Target, a DUF7793 domain-containing protein from Bacteroidota: MQSYFENDFTQYMLVDNIVHIIYKKGVIIDLQASKRIVRDRLMFQEERAYPILCDIRQLRRVDKAARDYLALEGSLLVKALAFIIEPPVTDVMTRFYLMTNHPDIPTASFREISKALAFLSRFLSLGLGTILF

Starting minibinder, 89 residues: DEERDEIIAEREEEYVEKFKELAGSGENEPFADLSDDQIEELARFFFSDFIDDVPDDIDDEEFQERLRRSLKIALALVAIILLLAALSR

Folding the sequences together gives this model.
């Protein structure tokens, strides 16, 4: 399993069966960027579902078309999603996103990485538990 | 297409300026700790939602009504979110 990948927008890391996605400093995500981010995530995951830690603290902006695309295609192979935010701007953006898009998967936002990891750890065994049956 | 892009750019700057003006009024306590850059980023974020729903052939009067409504709603949502975040700390 590849443990690291990056493109112009994001870095991907697999750590303890959680996929970390870190948005690069100052990136502005339009529709084409969002398609690239999802494509590269799916290739990085090698068709396996994982809980995702999504660090958007350094993100500058995500436009409407990108948000819509991420809400639809961005949840494929995602067991649970935790956003790492920094108040006030990314906190507002994330809360608005969650209020308007109603994600199908367990999703929450956190200021502290440790709390995000604790949240995501609850979903590590759901897919693996199914396999053990 | 260049003409459409110029119109959208002008509308974005109008939205941002009015958002900043309303956020900077003395009655908006939740916005008091935000820098001008932070207020601007929020304005541009909500502009992308606003403009997506605006028809290309909208007349000026209806555009201004939608603009005022969008600003009112966006500022209220931001204020509520900021207040809830403060209370939950």
């Amino acid at each position: 399993m590849q443990s690291y990948f990056e493109n112009d927008f994001t870095q991907y890391m697999l750590v303890d069966n959680i996929v970390h996605i870190i948005y690069k400093k100052g990136v502005i995500i339009d529709l084409q960027a969002s398609k690239r981010i999802v494509r590269d995530r799916l290739m990085f995951q090698e068709e396996r579902a994982y809980p995702i830690l999504c660090d958007i603290r350094q993100l500058r902006r995500v436009d409407k078309a990108a948000r819509d695309y991420l809400a639809l295609e961005g949840s494929l192979l995602v067991k649970a999603l935790a956003f790492i935010i920094e108040p006030p701007v990314t906190d507002v953006m994330t809360r608005f996103y969650l209020m308007t898009n109603h994600p199908d998967i367990p999703t929450a936002s956190f200021r502290e990485i440790s709390k995000a990891l604790a949240f995501l750890s609850r979903f590590l065994s759901l897919g693996l538990g199914t396999i053990l049956f | 297409d260049e003409e459409r892009d110029e119109i959208i750019a002008e509308r974005e700057e109008e939205y941002v300026e009015k958002f900043k003006e309303l956020a900077g009024s003395g009655e908006n306590e939740p916005f008091a700790d935000l820098s001008d850059d932070q207020i601007e980023e929020l304005a541009r974020f909500f502009f992308s939602d606003f403009i997506d729903d605006v028809p290309d052939d909208i007349d000026d009067e209806e555009f201004q009504e939608r603009l005022r409504r969008s600003l009112k709603i966006a500022l209220a949502l931001v204020a509520i979110i900021l207040l809830l975040a403060a209370l939950s700390r």

The target site is a hydrophobic patch of Pro88, Val89, Val92, Met93 and Phe96, bordered by basic Arg60, Arg61, Lys64, Arg67 and Arg95 and acidic Asp63. The binder meets it mainly with its second and third helices.

Each round changes the baseline, the best binder so far. All structures, and every gain, loss or unchanged result, are computed rather than measured.

## Round 1: Ser48Tyr

Binder Ser48 touches target Asp63 and hydrogen-bonds to the Lys64 backbone. What does Ser48Tyr do?

It is predicted to be severely damaging, and the baseline stays. No reliable binding arrangement emerges; the ring may be too bulky so near the target backbone.

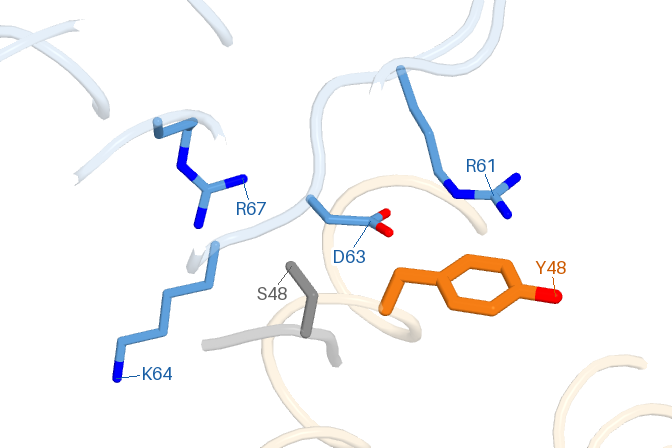
Ser48Tyr (old side chain gray, new orange) with target Arg61, Asp63, Lys64 and Arg67 (blue). Throughout, dashed lines are the polar contacts of just the one model drawn; the description keeps to bonds found in a majority of the models.

## Round 2: Asp49Asn and Ala85Ile

Binder Asp49 contacts target Lys64 and Phe96 and forms a salt bridge with Arg67, while binder Ala85 grazes target Asp91 and Arg95. How do Asp49Asn and Ala85Ile fare together?

The variant is a far poorer predicted binder and is dropped. Its placement is uncertain, and either lost charge or added bulk could be responsible.

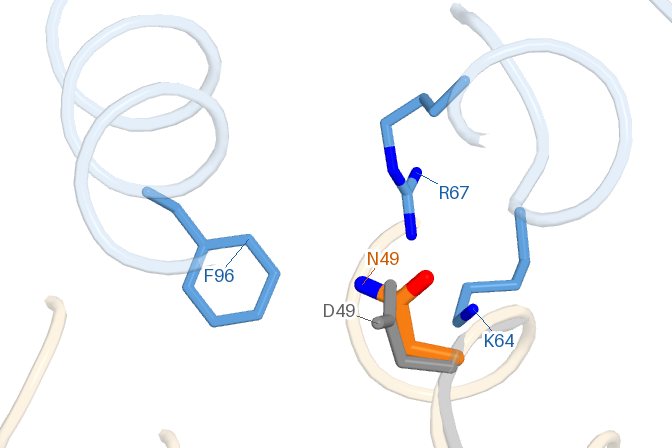
Asp49Asn, superimposed on the earlier design's pose, with target Lys64, Arg67 and Phe96.

## Round 3: Phe46Ile

Binder Phe46 rests against target Val92 and Phe96. What follows from Phe46Ile, still hydrophobic but smaller?

The change is expected to reduce affinity sharply and is discarded. The binder cannot be placed with confidence, perhaps because isoleucine fails to fill the ring's space.

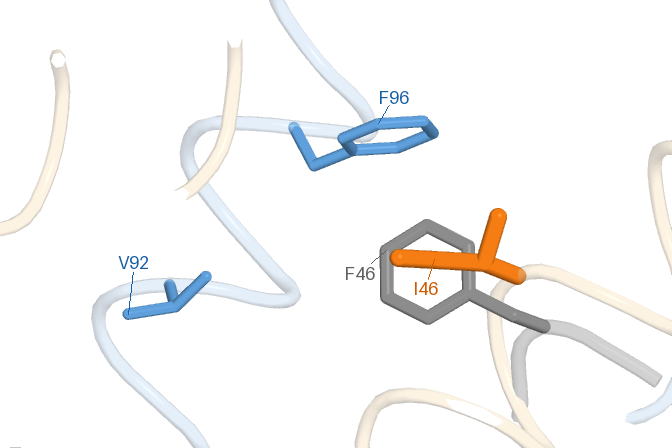
Phe46Ile beside target Val92 and Phe96.

## Round 4: Leu82Asp

In the binder's third helix, Leu82 touches target Pro88 and Val92. How does Leu82Asp compare?

It is far inferior by the score, so the starting design stands. No dependable pose is found; burying a charge against nonpolar side chains is probably costly.

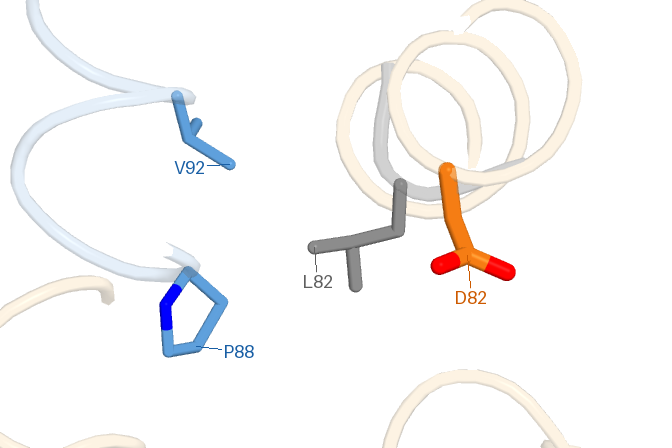
Leu82Asp beside target Pro88 and Val92.

## Round 5: Ser88Glu

Binder Ser88, at the end of that helix, only brushes target Arg95. What is the effect of Ser88Glu?

The modelled interface improves, and this becomes the baseline. Glu88 forms a salt bridge with target Arg95, likely because it supplies both the reach and the negative charge that serine lacks.

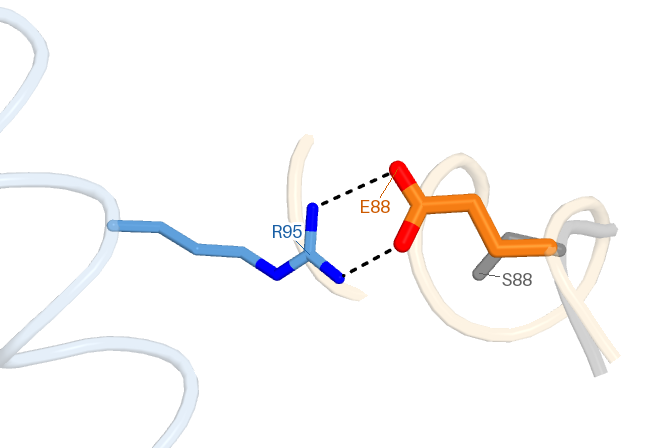
Ser88Glu with target Arg95.

## Round 6: Glu41Ile

Binder Glu41, in the second helix, lies against target Arg60. What happens when Glu41Ile removes its charge?

The change is predicted to be advantageous and is kept. Ile41 touches target Val89 as well as Arg60, plausibly extending the hydrophobic interface. Elsewhere, binder Glu12 gains a salt bridge to target Arg61, binder Phe45 reaches target Val62, and binder Ser48 hydrogen-bonds to target Arg67.

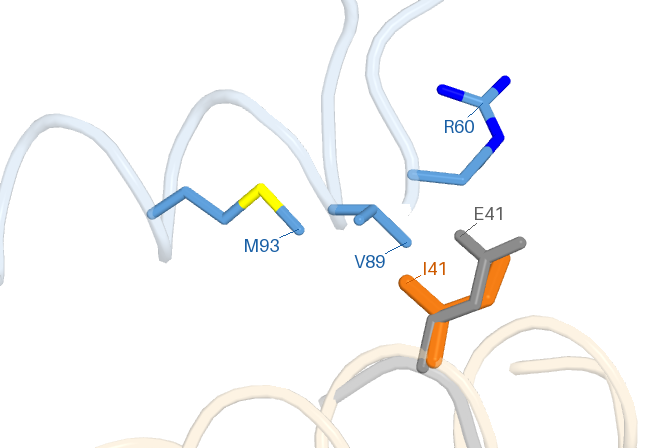
Glu41Ile with target Arg60, Val89 and Met93.

## Round 7: Ile41Val and Phe45Leu

Binder Ile41 contacts target Arg60 and Val89, and binder Phe45 sits among target Val62, Arg67, Met93 and Phe96. What comes of shrinking both through Ile41Val and Phe45Leu?

The result is a poorer predicted binder, and neither change is kept. Val41 retains both partners, while Leu45 loses target Val62. That casts suspicion on position 45, though the pair cannot establish it.

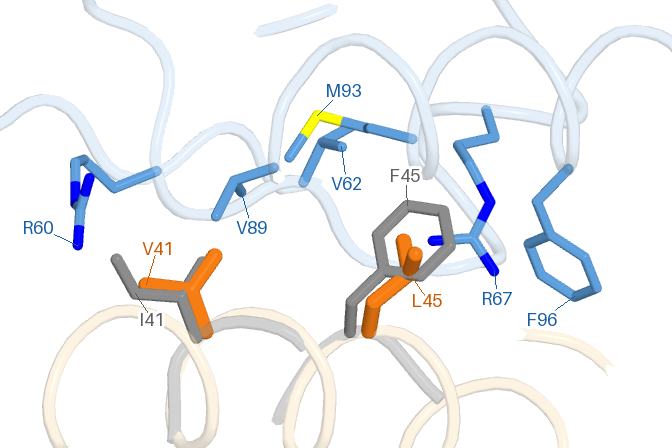
Ile41Val and Phe45Leu with target Arg60, Val62, Arg67, Val89, Met93 and Phe96.

## Round 8: Ile41Asp and Ser48Glu

Binder Ile41 spans target Arg60 and Val89; binder Ser48 touches target Asp63 and hydrogen-bonds to Arg67 and the Lys64 backbone. How do Ile41Asp and Ser48Glu suit this largely basic border?

The modelled interface deteriorates greatly, and the baseline holds. Asp41 forms a salt bridge with target Arg60 but leaves Val89. Glu48 loses both hydrogen bonds and brings its charge near target Asp63, while binder Phe45 loses target Val62. Both lost packing and repulsion may contribute.

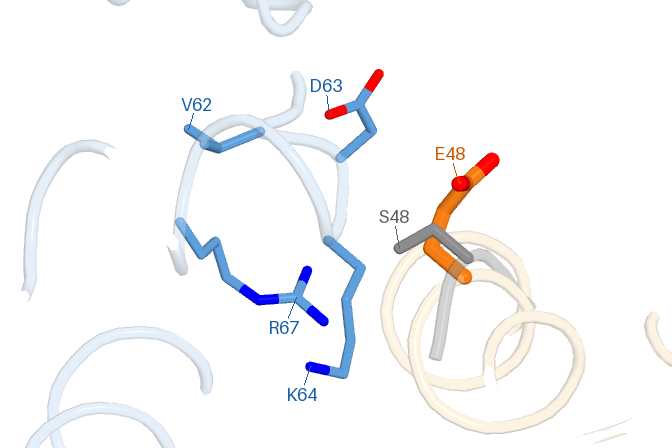
Ser48Glu with target Val62, Asp63, Lys64 and Arg67.

## Round 9: Phe45Leu

Binder Phe45 contacts target Val62, Arg67, Met93 and Phe96. What does Phe45Leu do alone?

It is expected to reduce affinity and is set aside. Leu45 again misses target Val62. Binder Ser48 also loses its hydrogen bond to target Arg67, and binder Asp52 a salt bridge to target Lys64. Leucine seems too small here, which could account for round 7.

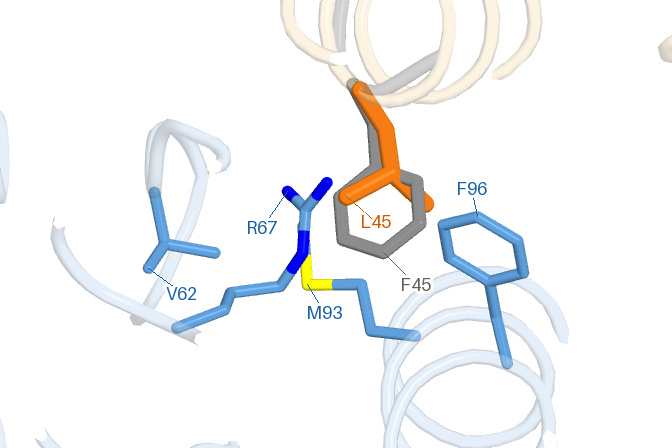
Phe45Leu among target Val62, Arg67, Met93 and Phe96.

## Round 10: Asp53Ser and Leu77Ile

Binder Asp53 has no consistent target partner, and binder Leu77 touches target Phe96. Where do Asp53Ser and Leu77Ile lead?

They give a better predicted binder, and both join the baseline. Ser53 still has no lasting contact, Ile77 still meets target Phe96, and binder Asp52 loses its salt bridge to target Lys64. These contacts do not explain the gain, and neither change can be credited alone.

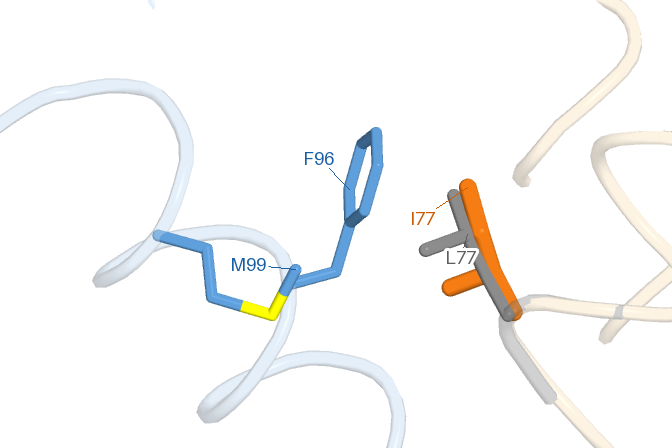
Leu77Ile with target Phe96 and Met99.

## Round 11: Phe45Met and Asp49Gln

Binder Phe45 lies among target Val62, Arg67, Met93 and Phe96, and binder Asp49 pairs with that same arginine. What results from Phe45Met with Asp49Gln?

The pair is predicted to be highly damaging and is dropped. Met45 keeps only target Met93 and Phe96, while Gln49 trades the salt bridge for a hydrogen bond. Binder Glu12 and Leu42 lose target Arg61 and Val89, respectively. New salt bridges from binder Asp37 and Asp52 to target Arg60 and Lys64 apparently cannot compensate.

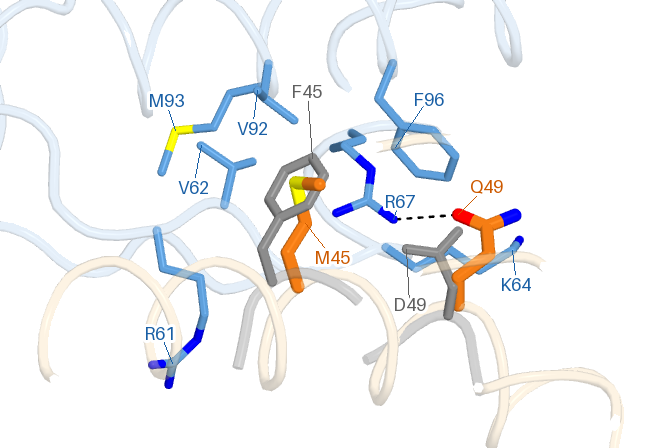
Phe45Met and Asp49Gln with target Arg61, Val62, Lys64, Arg67, Val92, Met93 and Phe96.

## Round 12: Phe45Glu

Binder Phe45 touches target Arg67 as well as nonpolar Val62, Met93 and Phe96. How does Phe45Glu fit this mixed setting?

By the score it is far inferior, so phenylalanine stays. Glu45 forms a salt bridge with target Arg67, hydrogen-bonds to the Val62 backbone and retains Met93, but loses Phe96. Binder Asp37 gains target Arg60 while binder Glu12 loses target Arg61. The polar contacts probably cannot repay the loss of a buried ring.

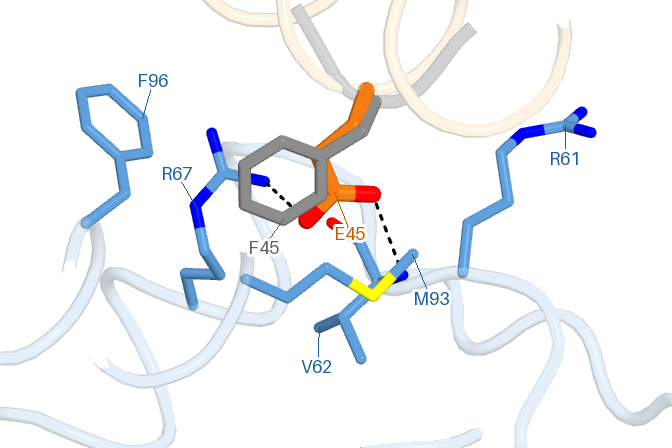
Phe45Glu with target Arg61, Val62, Arg67, Met93 and Phe96.

## Round 13: Leu34Val

Leu34, in a binder loop, leans on target Pro88. What does Leu34Val bring?

It is predicted to be tolerated, with about the same standing, and the baseline remains. Val34 still reaches the proline, which may suffice, although binder Glu12 and Arg44 lose contact with target Arg61.

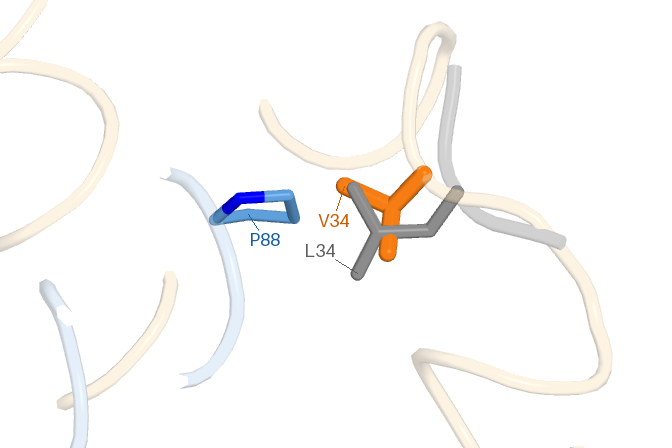
Leu34Val beside target Pro88.

## Round 14: Asp52Glu

Binder Asp52 lies against target Lys64. What is the effect of lengthening it through Asp52Glu?

Predicted affinity is essentially unchanged, and aspartate stays. Glu52 keeps target Lys64 and hydrogen-bonds to the Ala65 backbone, but approaches the target's acidic Asp63 and Asp68. The effects may cancel.

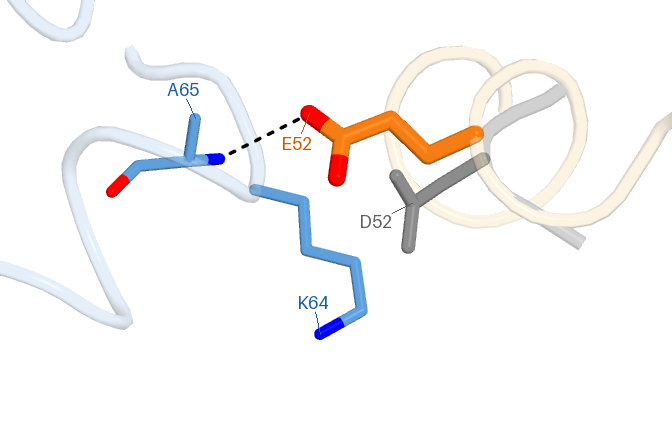
Asp52Glu with target Lys64 and Ala65.

## Round 15: Leu34Tyr

Binder Leu34 meets target Pro88 with an aliphatic side chain. How does an aromatic one fare in Leu34Tyr?

The modelled interface deteriorates, so leucine is retained. Tyr34 still touches target Pro88, and binder Leu82 regains it. The contacts offer no clear cause; a large, partly polar ring may suit the loop poorly.

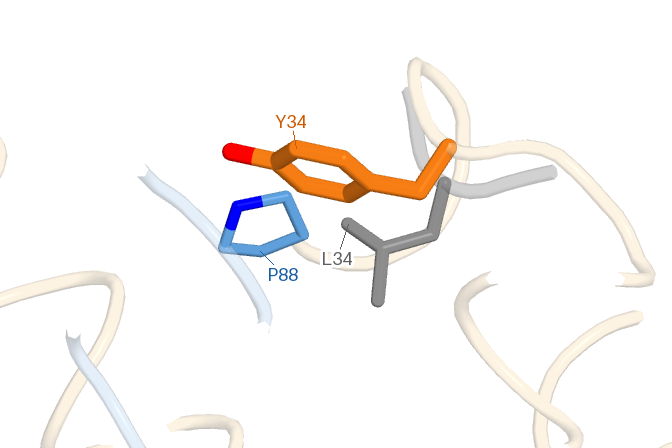
Leu34Tyr beside target Pro88.

## Round 16: Asp49Asn

Binder Asp49 touches target Lys64 and Phe96 and has a salt bridge with Arg67. What does Asp49Asn do by itself?

Its predicted effect is about neutral, and the baseline stands. Asn49 keeps all three partners, now hydrogen-bonding to target Arg67, and binder Asp52 regains a salt bridge to target Lys64, perhaps compensating. This points toward Ala85Ile, or the combination, in round 2, although that baseline differs.

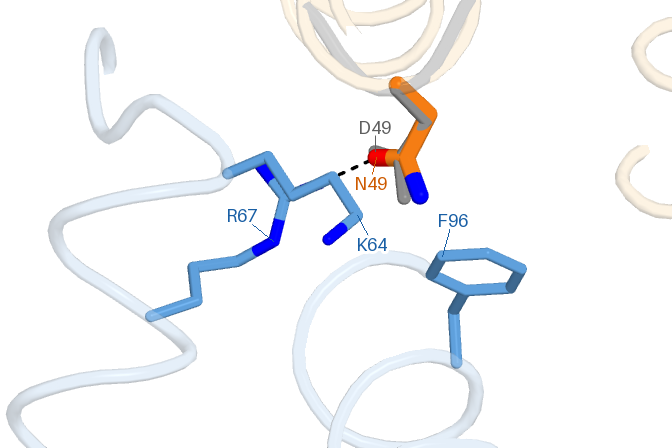
Asp49Asn with target Lys64, Arg67 and Phe96.

## What the target wants

The best design carries Glu41Ile, Asp53Ser, Leu77Ile and Ser88Glu. It is a far better predicted binder than the start, with a confidently modelled interface.

Final sequence: DEERDEIIAEREEEYVEKFKELAGSGENEPFADLSDDQIEILARFFFSDFIDSVPDDIDDEEFQERLRRSLKIALAIVAIILLLAALER

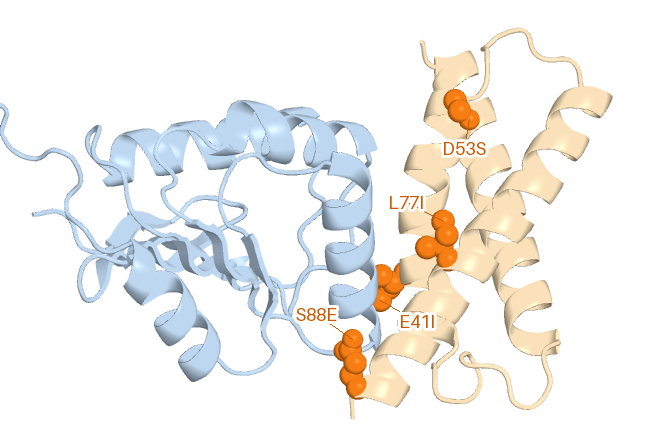
The final complex, with the target pale blue, the binder pale orange and side chains that differ from the start as orange spheres.

The predictions favor a hydrophobic center, with binder Phe45 and Phe46 covering target Val92, Met93 and Phe96. Aliphatic side chains surround it: binder Ile41 on target Val89, binder Leu82 on target Val92, and leucine or valine at binder position 34 on target Pro88. Binder Ile77 is supported only together with Ser53.

At the polar border, they favor a small serine at binder position 48, aspartate or asparagine at 49 facing target Arg67, and glutamate at 88 facing target Arg95. Either acid serves at 52.

They argue against replacing either central phenylalanine with the nonaromatic residues tried, against tyrosine at 34 or 48, and against acids at 45 or 82, or at 41 and 48 together. In these models, a salt bridge helps when added at the edge, but does not make up for lost hydrophobic packing.